# Design review: a helical minibinder against HypC

Target, [NiFe] hydrogenase maturation protein HypC: MCLATVAKVLEVNREKGTAWVDFGGVKREARIDLMPDVKPGEYVLIHTGFIIEKVDEQTAKEILSAWEEVFKAEENALGGYYYPGD

Starting binder: SERRERLEKLIDEKIDTLKEIVENPSEDNRELIREAQRILDEILSIVIEDPSLFEIFRKRYREFQREYRPKIKAVIAKNKNPILMTLLKIPPNQ

Predicted structure:
């Protein structure tokens, strides 16, 4: 997956080196190798399954709002953040 | 080390390519997004090999964003695509 996006951290498992994140209601697992100090409740930028940056809440809301507009503009196309729901 | 210095130069070259993209953005928004994504993928590949290089990438990327803020804003204003906003992210005022 080459997409970069923003998510909210839900849980962190430092033993596995992963965190559960929330992409607008869809839960996914991401690697924390590059940001091992992430905490639940923080917004983060994710690229290729890795958390690569912390993002302030205002910036996160702007990016998520832009994703919402893509979803509205596409019929069933994006089905969450992965692929169209065909 | 010699390997580290080579990887730092590769990061700088990729940052320079980002500068070129925002200075001469493709008229095709899909191509602009693919170019930016490709560069970030390449940088991430280098940084995964040596995580200490990620801090160097962050520093260079923030410098690029500060220096090119008006051009980045112009590109984003013309194309409010969430992928492009994510990749070129406007830094907070700090």
């Amino acid at each position: 997956m080459c997409l970069a996006t923003v998510a909210k951290v839900l849980e962190v498992n430092r033993e596995k080196g992963t965190a559960w994140v929330d992409f607008g209601g869809v839960k996914r697992e991401a690697r924390i190798d590059l940001m091992p100090d992430v905490k639940p409740g923080e917004y983060v930028l994710i690229h290729t399954g890795f958390i690569i940056e912390k993002v302030d809440e205002q910036t996160a809301k702007e990016i998520l709002s832009a994703w919402e507009e893509v979803f509205k503009a596409e019929e069933n196309a994006l089905g969450g953040y992965y692929y169209p729901g065909d | 080390s010699e390997r580290r210095e080579r990887l730092e130069k590769l990061i700088d070259e990729k940052i320079d390519t980002l500068k070129e993209i925002v200075e001469n953005p493709s008229e095709d928004n899909r191509e602009l997004i693919r170019e930016a994504q490709r560069i970030l993928d390449e940088i991430l590949s280098i940084v995964i090999e040596d995580p200490s290089l990620f801090e160097i990438f962050r520093k260079r990327y923030r410098e690029f964003q500060r220096e090119y803020r008006p051009k980045i804003k112009a590109v984003i204003a013309k194309n409010k695509n969430p992928i492009l906003m994510t990749l070129l992210k406007i830094p907070p005022n700090q």

## The site

HypC is a small protein that helps bacteria assemble the metal centre of [NiFe] hydrogenases. The surface considered here combines three kinds of structure. One target helix offers A66, W67 and V70 beside the acids E62 and E69. Neighbouring strands contribute L45, H47, F50 and I52, with A4 and T5 close to the chain start. Loops add C2, L3, D33, L34 and D56. It is a largely greasy surface with polar and acidic edges.

The binder is a 94-residue helical protein. Its helix 2, helix 3, helix 4 and C-terminal loop are the parts discussed below. The starting design has no reliable predicted placement on the target, so its first contacts cannot be described. All structures here are modelled, and every outcome is a computed shift in binding that nobody has measured. Each round tests its substitutions on the reference, meaning the best design so far.

## Helix 2, facing target H47

The first round makes the substitution L40T, in binder helix 2. Against the reference, L40T is predicted to leave a better binder, and it is carried forward. The contacts do not explain why: the old leucine has no trustworthy modelled position, and the new threonine makes no lasting contact with the target. Threonine is smaller and more polar than leucine, but nothing at the interface shows how that helps.

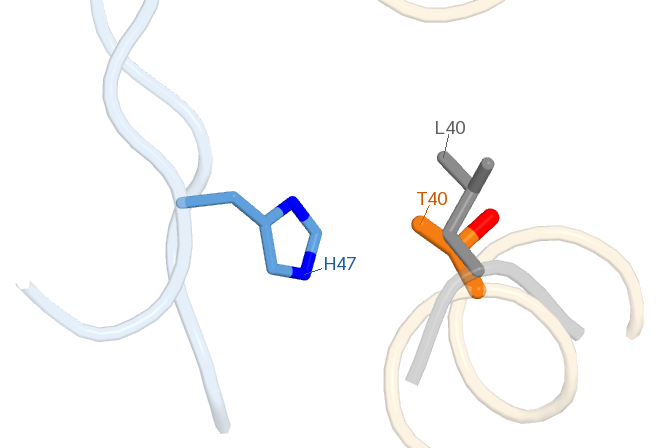
Binder L40T, with the old side chain in gray, the new one in orange and target H47 in blue. Each close-up shows one of several predicted models, with close polar atoms joined by dashes; some don't hold up in repeat predictions, and the text doesn't count them.

## Helix 4, along the target helix

The next round tests P82W, at the start of binder helix 4. Introduced into the binder, P82W gives a predicted affinity that is compromised, so P82 stays. In the reference, this proline lies against target A66, W67 and V70, a compact greasy patch. With tryptophan, the model no longer settles on a dependable arrangement. A plausible reading is that the much bulkier side chain is hard to accommodate where proline fits.

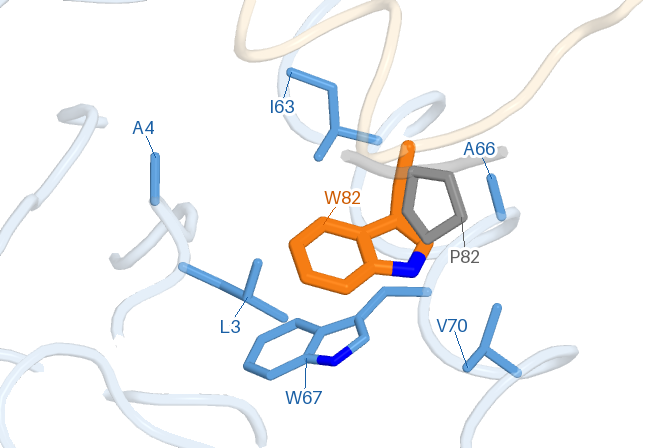
Binder P82W, near target A66, W67 and V70, with L3, A4 and I63 also drawn.

One turn further along helix 4, the substitution is M85F. The interface with the target is plausibly less stable after it, and the reference is kept. Both methionine and phenylalanine touch target E62, I63 and A66, so the local contacts do not account for the loss. Elsewhere, binder P91 gains a contact with target E53 while binder P51 loses one with target L34. The aromatic ring is less flexible than methionine's chain and may suit this surface less well, but that is only an inference.

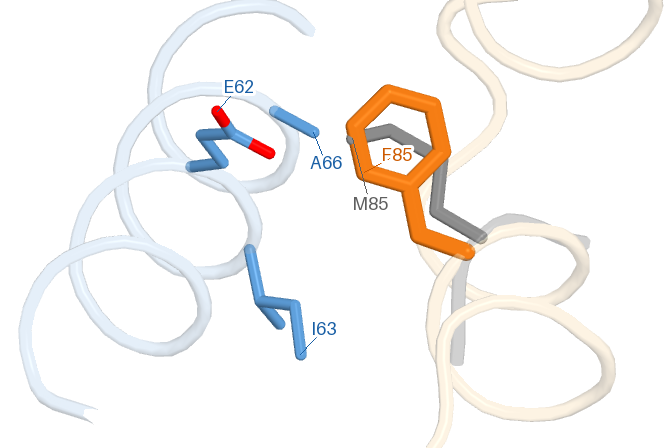
Binder M85F, beside target E62, I63 and A66.

## The C-terminal loop, near target D56

P91A trims a proline in the binder's C-terminal loop. Against the reference, it is predicted to leave an essentially unchanged binder, and it is not carried forward. P91 makes only marginal contact with target K54 and D56, and the alanine makes no lasting contact at all. Losing so slight a touch would be expected to cost little.

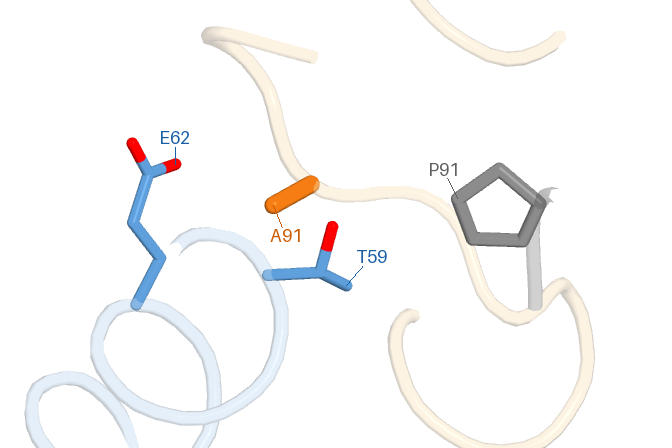
Binder P91A, with the old binder laid onto the new pose and target T59 and E62 drawn.

In the same loop, K89Y exchanges a charged lysine for an aromatic residue with a hydroxyl. Introduced into the binder, it gives a predicted affinity that is greatly improved, and Y89 joins the reference. The lysine rests only against target T59. The tyrosine reaches target L45, E53, V55 and T59, and its side chain hydrogen-bonds to both the side chain and the backbone of target D56. Tyrosine plausibly suits this spot because its ring can cover greasy surface while its hydroxyl satisfies a polar neighbour.

The whole binder also shifts in the model, so the gain may not be purely local. Binder D41 now hydrogen-bonds to target T48, and binder I48 reaches target L34 as binder P51 leaves it.

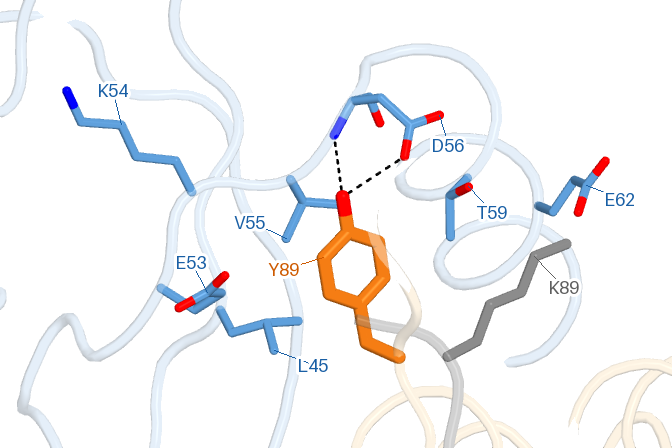
Binder K89Y, among target L45, E53, V55, D56 and T59, with K54 and E62 also drawn.

The following round combines M85P/Y89F, one change in helix 4 and one in the loop. The interface is plausibly far less stable with the pair, and the reference stands. M85 touches target E62 and I63 beforehand; P85 keeps only I63. F89 retains target L45 and E53 but loses V55, T59 and both hydrogen bonds to D56. Phenylalanine has no hydroxyl, which explains the missing bonds, but the round cannot divide the predicted loss between the two positions.

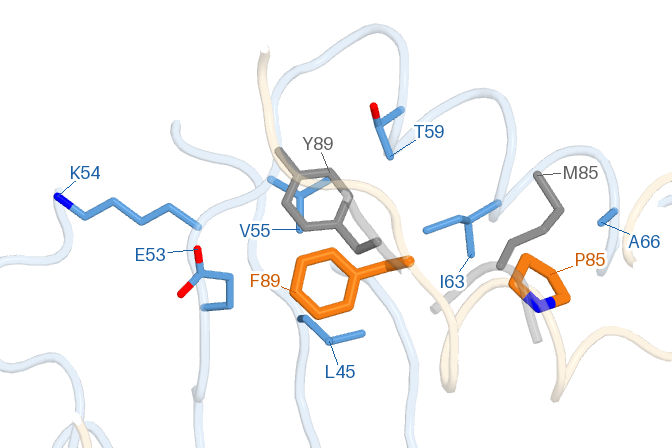
Binder M85P/Y89F, with target L45, E53, V55, T59, I63 and A66 among the residues drawn.

## From the target's first strand to its acidic helix

Q37M/K80R pairs a change in helix 2 with one in the loop before helix 4. Against the reference, the pair is predicted to leave a better binder, and both substitutions are carried forward. Q37 lies against target H47 alone, whereas M37 also covers target L3 and A4. K80 only grazes target A66, whereas R80 rests firmly on it and forms a salt bridge with target E69.

Binder M85 also gains A66, while binder D41 gives up a hydrogen bond to target H47. A greasy side chain over L3 and A4, and a positive one beside E69, both make chemical sense, but their shares of the gain remain unknown.

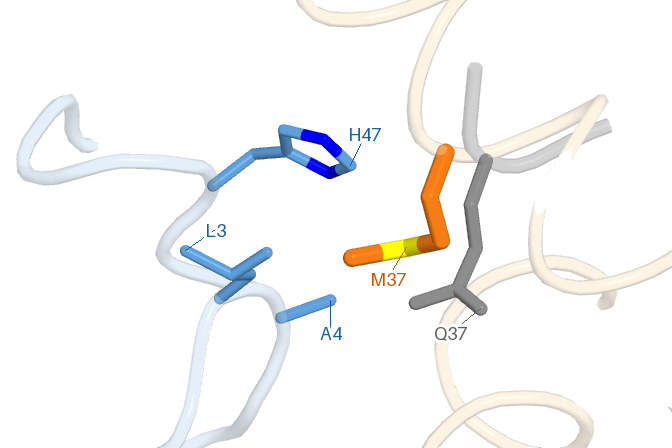
Binder Q37M, over target L3, A4 and H47.

R80K/Y89F then changes that same loop position and the tyrosine together. Introduced into the binder, the pair gives a predicted affinity that is compromised, and the reference keeps R80 and Y89. K80 has only a faint contact with target A66 and no salt bridge to E69. F89 still covers target L45, E53, V55 and T59, but both hydrogen bonds to D56 are gone.

Binder D41 regains its hydrogen bond to target H47 and loses its packing against T48. With the ring's contacts preserved, the missing polar links at both positions are the likeliest reason, though not separable ones.

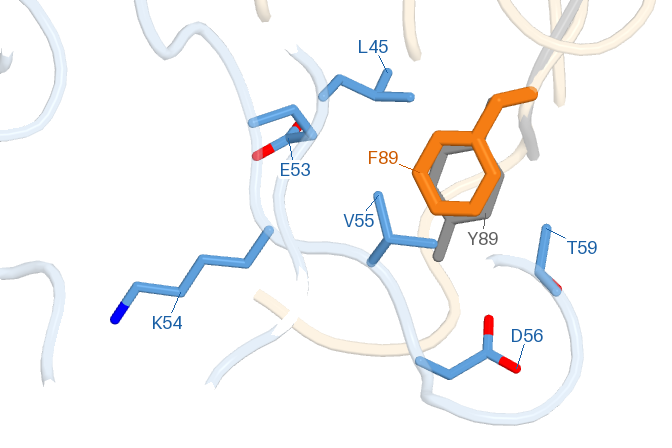
Binder Y89F, near target L45, E53, V55, D56 and T59, with K54 also drawn.

## The middle of helix 2, over the target strands

T40M/L44I changes two helix 2 positions one turn apart. The interface is plausibly more stable after the pair, and both enter the reference. M40 touches target H47, as T40 did. I44 also keeps H47 but exchanges target I52 for F50.

Other contacts appear around them: binder M37 reaches target C2, D41 hydrogen-bonds to H47, and the side chain of R58 hydrogen-bonds to the backbone of L34. D41 no longer packs against T48. The gain may owe more to this wider settling than to the two new side chains, and neither can be credited alone.

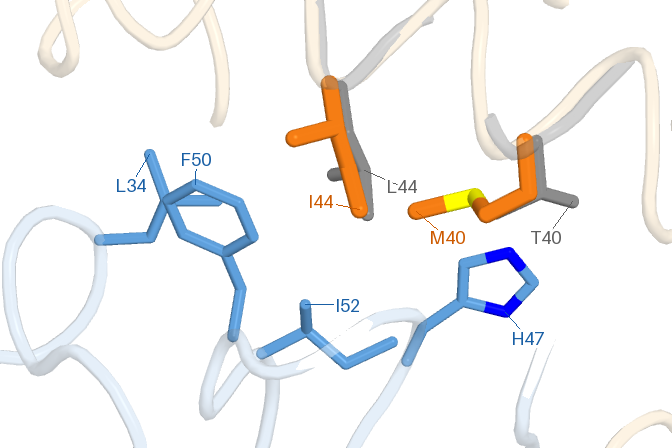
Binder T40M/L44I, facing target H47, F50 and I52, with L34 also drawn.

I48V/P51I covers the end of helix 2 and the start of helix 3. Against the reference, it is predicted to leave a much poorer binder, and neither substitution is kept. I48 contacts target D33, L34 and F50; V48 keeps the last two. P51 has slight contact with D33 and L34, while I51 sits more firmly on L34.

The larger changes lie elsewhere: binder M37 loses target A4 and H47, and binder I44 trades H47 for I52. Binder F54 gains target M35, and L87 gains A4. The losses along helix 2 suggest a disturbed fit, but not which substitution causes it.

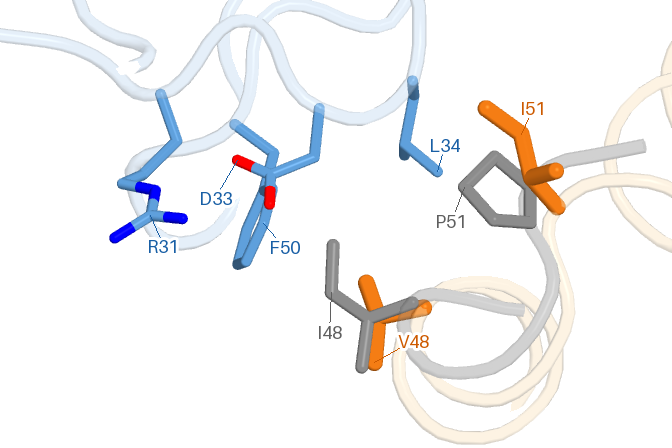
Binder I48V/P51I, around target D33, L34 and F50, with R31 also drawn.

## Helix 2 and the loop revisited

M37H/Y89K places a more polar ring in helix 2 and returns lysine to the loop. Introduced into the binder, the pair gives a predicted affinity that is compromised, so the reference is retained. H37 still contacts target H47, including a hydrogen bond from its own backbone, but loses C2, L3 and A4. K89 only skims target L45, E53 and V55, with no hydrogen bond to D56. Less greasy cover at one end and lost polar links at the other fit the result, without separating the two.

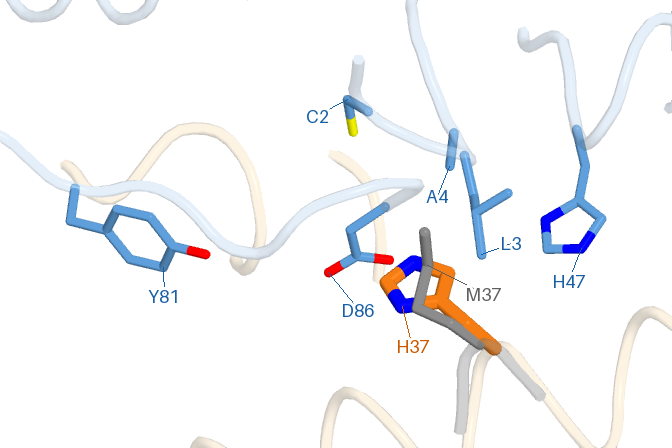
Binder M37H, near target C2, L3, A4 and H47, with Y81 and D86 also drawn.

L32K puts a positive charge near the start of helix 2. The interface is plausibly about as stable as before, and the reference does not change. Neither side chain has a lasting contact with the target, which fits the small effect. Binder M37 loses its contact with target C2, at no clear predicted cost.

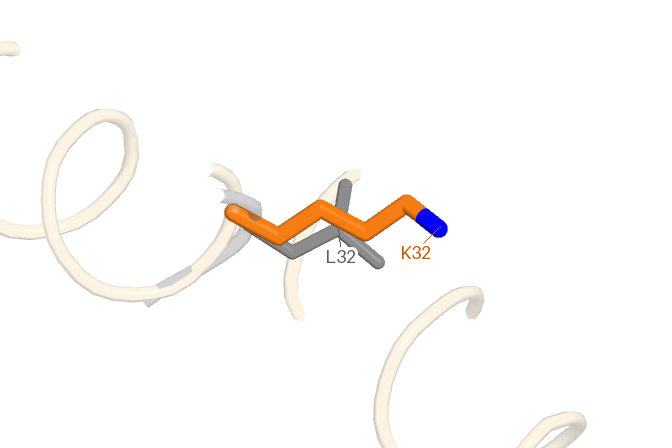
Binder L32K, with no target residue close enough to be drawn.

I46V/I48V shortens two side chains in helix 2. Against the reference, the pair is predicted to leave a practically unchanged binder, and it is not adopted. Position 46 makes no lasting target contact with either residue. V48 keeps target F50 but loses D33 and L34. Valine is greasy like isoleucine, which may be why the smaller side chain is tolerated.

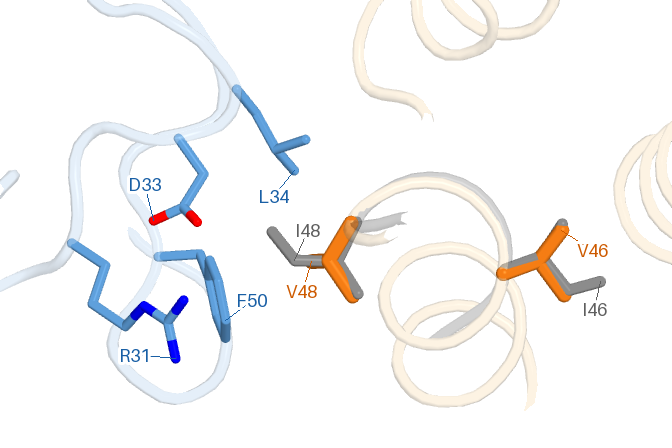
Binder I46V/I48V, with target D33, L34, F50 and R31 drawn.

S45E adds a negative charge to helix 2. Introduced into the binder, it gives a predicted affinity that is broadly conserved, and the reference stays as it is. Neither serine nor glutamate makes a steady contact with the target, so a small effect is unsurprising.

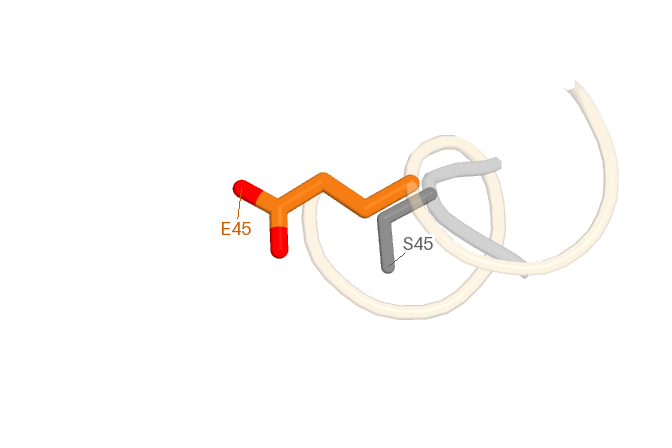
Binder S45E, with no target residue close enough to be drawn.

I48V/F57Y joins the helix 2 trim to a new hydroxyl in helix 3. The interface is plausibly about as stable as before, and neither substitution is carried forward. V48 keeps target L34 and F50 and loses D33, while position 57 has no lasting target contact either way. Binder M37 again loses target C2 without a clear penalty.

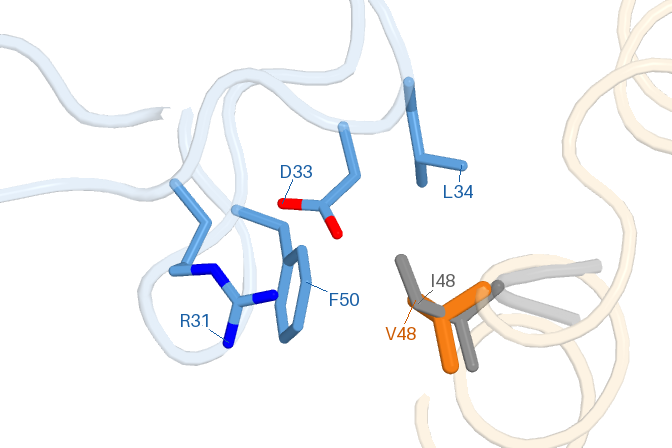
Binder I48V, beside target D33, L34 and F50, with R31 also drawn.

M37D puts an acid where helix 2 meets the target's first strand. Against the reference, it is predicted to leave a poorer binder, and M37 remains. D37 keeps contact with target H47 but loses C2, L3, A4 and the backbone hydrogen bond to H47. A short charged side chain is plausibly a poor substitute for methionine on this greasy patch.

The effect also spreads: binder Y89 loses target V55 and both hydrogen bonds to D56, while binder R62 gains a salt bridge with E53.

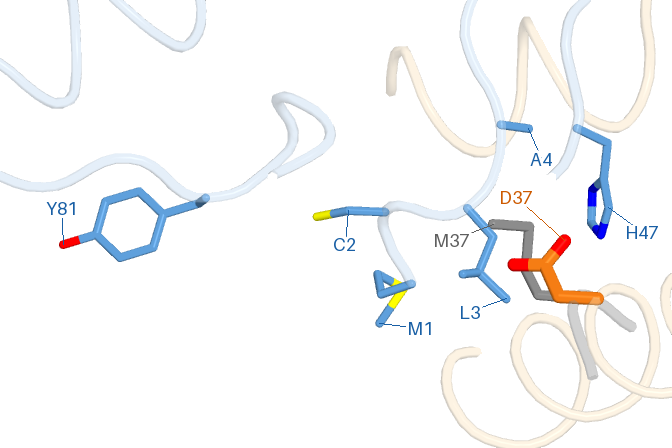
Binder M37D, near target C2, L3, A4 and H47, with M1 and Y81 also drawn.

R38Q/M40Q introduces two glutamines into helix 2. Introduced into the binder, the pair gives a predicted affinity that is compromised, and it is set aside. Q38 loses R38's faint contact with target C2, and binder M37 loses C2 as well. Q40 still touches target H47, just as M40 does. These modest changes do not clearly explain the result.

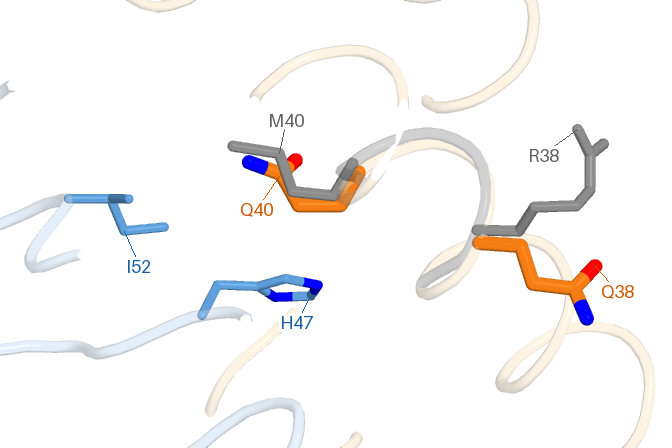
Binder R38Q/M40Q, near target H47 and I52.

R34L/Y89P changes helix 2 away from the target and the loop tyrosine against it. The interface is plausibly less stable with the pair, and the reference is unchanged. Position 34 has no steady target contact before or after. P89 retains only target L45, losing V55, T59 and both hydrogen bonds to D56. Proline lacks tyrosine's ring and hydroxyl, a likely contributor, though R34L is not tested alone. Binder P51 gains target D33, and M37 loses A4.

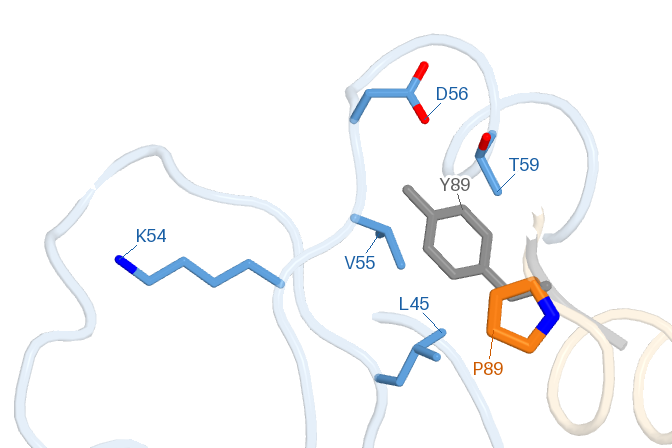
Binder Y89P, near target L45, V55, D56 and T59, with K54 also drawn.

## The final design

The overall best is the reference set by T40M/L44I. Relative to the start, it carries Q37M, L40M, L44I, K80R and K89Y, and it is predicted to bind far better.

Final binder: SERRERLEKLIDEKIDTLKEIVENPSEDNRELIREAMRIMDEIISIVIEDPSLFEIFRKRYREFQREYRPKIKAVIAKNRNPILMTLLYIPPNQ

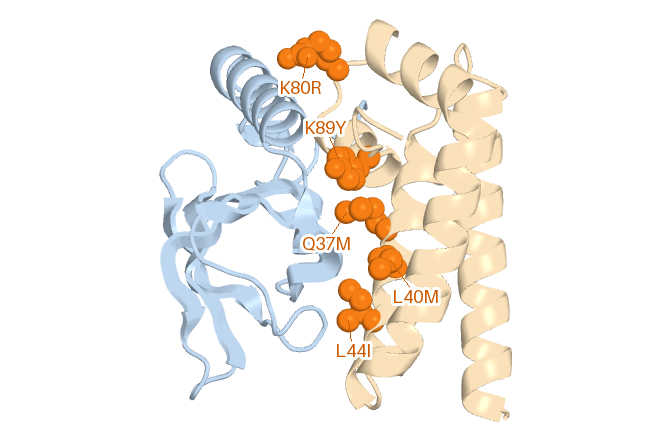
The whole final complex, with the target in pale blue, the binder in pale orange and the side chains that differ from the start as orange spheres.

## What this target wants from a binder

The predictions favor tyrosine at binder position 89 most clearly. Its ring covers target L45, V55 and T59 while its hydroxyl serves D56. Lysine is much poorer in the direct comparison, and phenylalanine and proline appear only in losing pairs.

At position 37, they favor a flexible, greasy side chain over target C2, L3 and A4. Aspartate loses on its own; histidine loses alongside Y89K. Methionine's own gain is tied to K80R. At position 80, arginine is the sensible choice beside target E62 and E69, though its value is never isolated.

Helix 4 is best left with P82 against A66, W67 and V70, and M85 against E62, I63 and A66. Tryptophan at 82 and phenylalanine at 85 are each predicted to hurt, and proline at 85 is suspect.

In the middle of helix 2, M40 and I44 work as a pair over target H47 and F50, but position 40 follows no simple rule of polarity: threonine improves on leucine there. Position 48 needs a greasy residue near L34 and F50, and valine appears adequate. Since I48V is tolerated in two other pairs, P51I, or its combination with I48V, deserves the suspicion for that large loss.

Positions without steady contact, such as 32, 45, 46 and 57, offer little predicted leverage. The better investment is to preserve greasy cover over the strands, positive charge beside the acidic helix and the tyrosine at D56.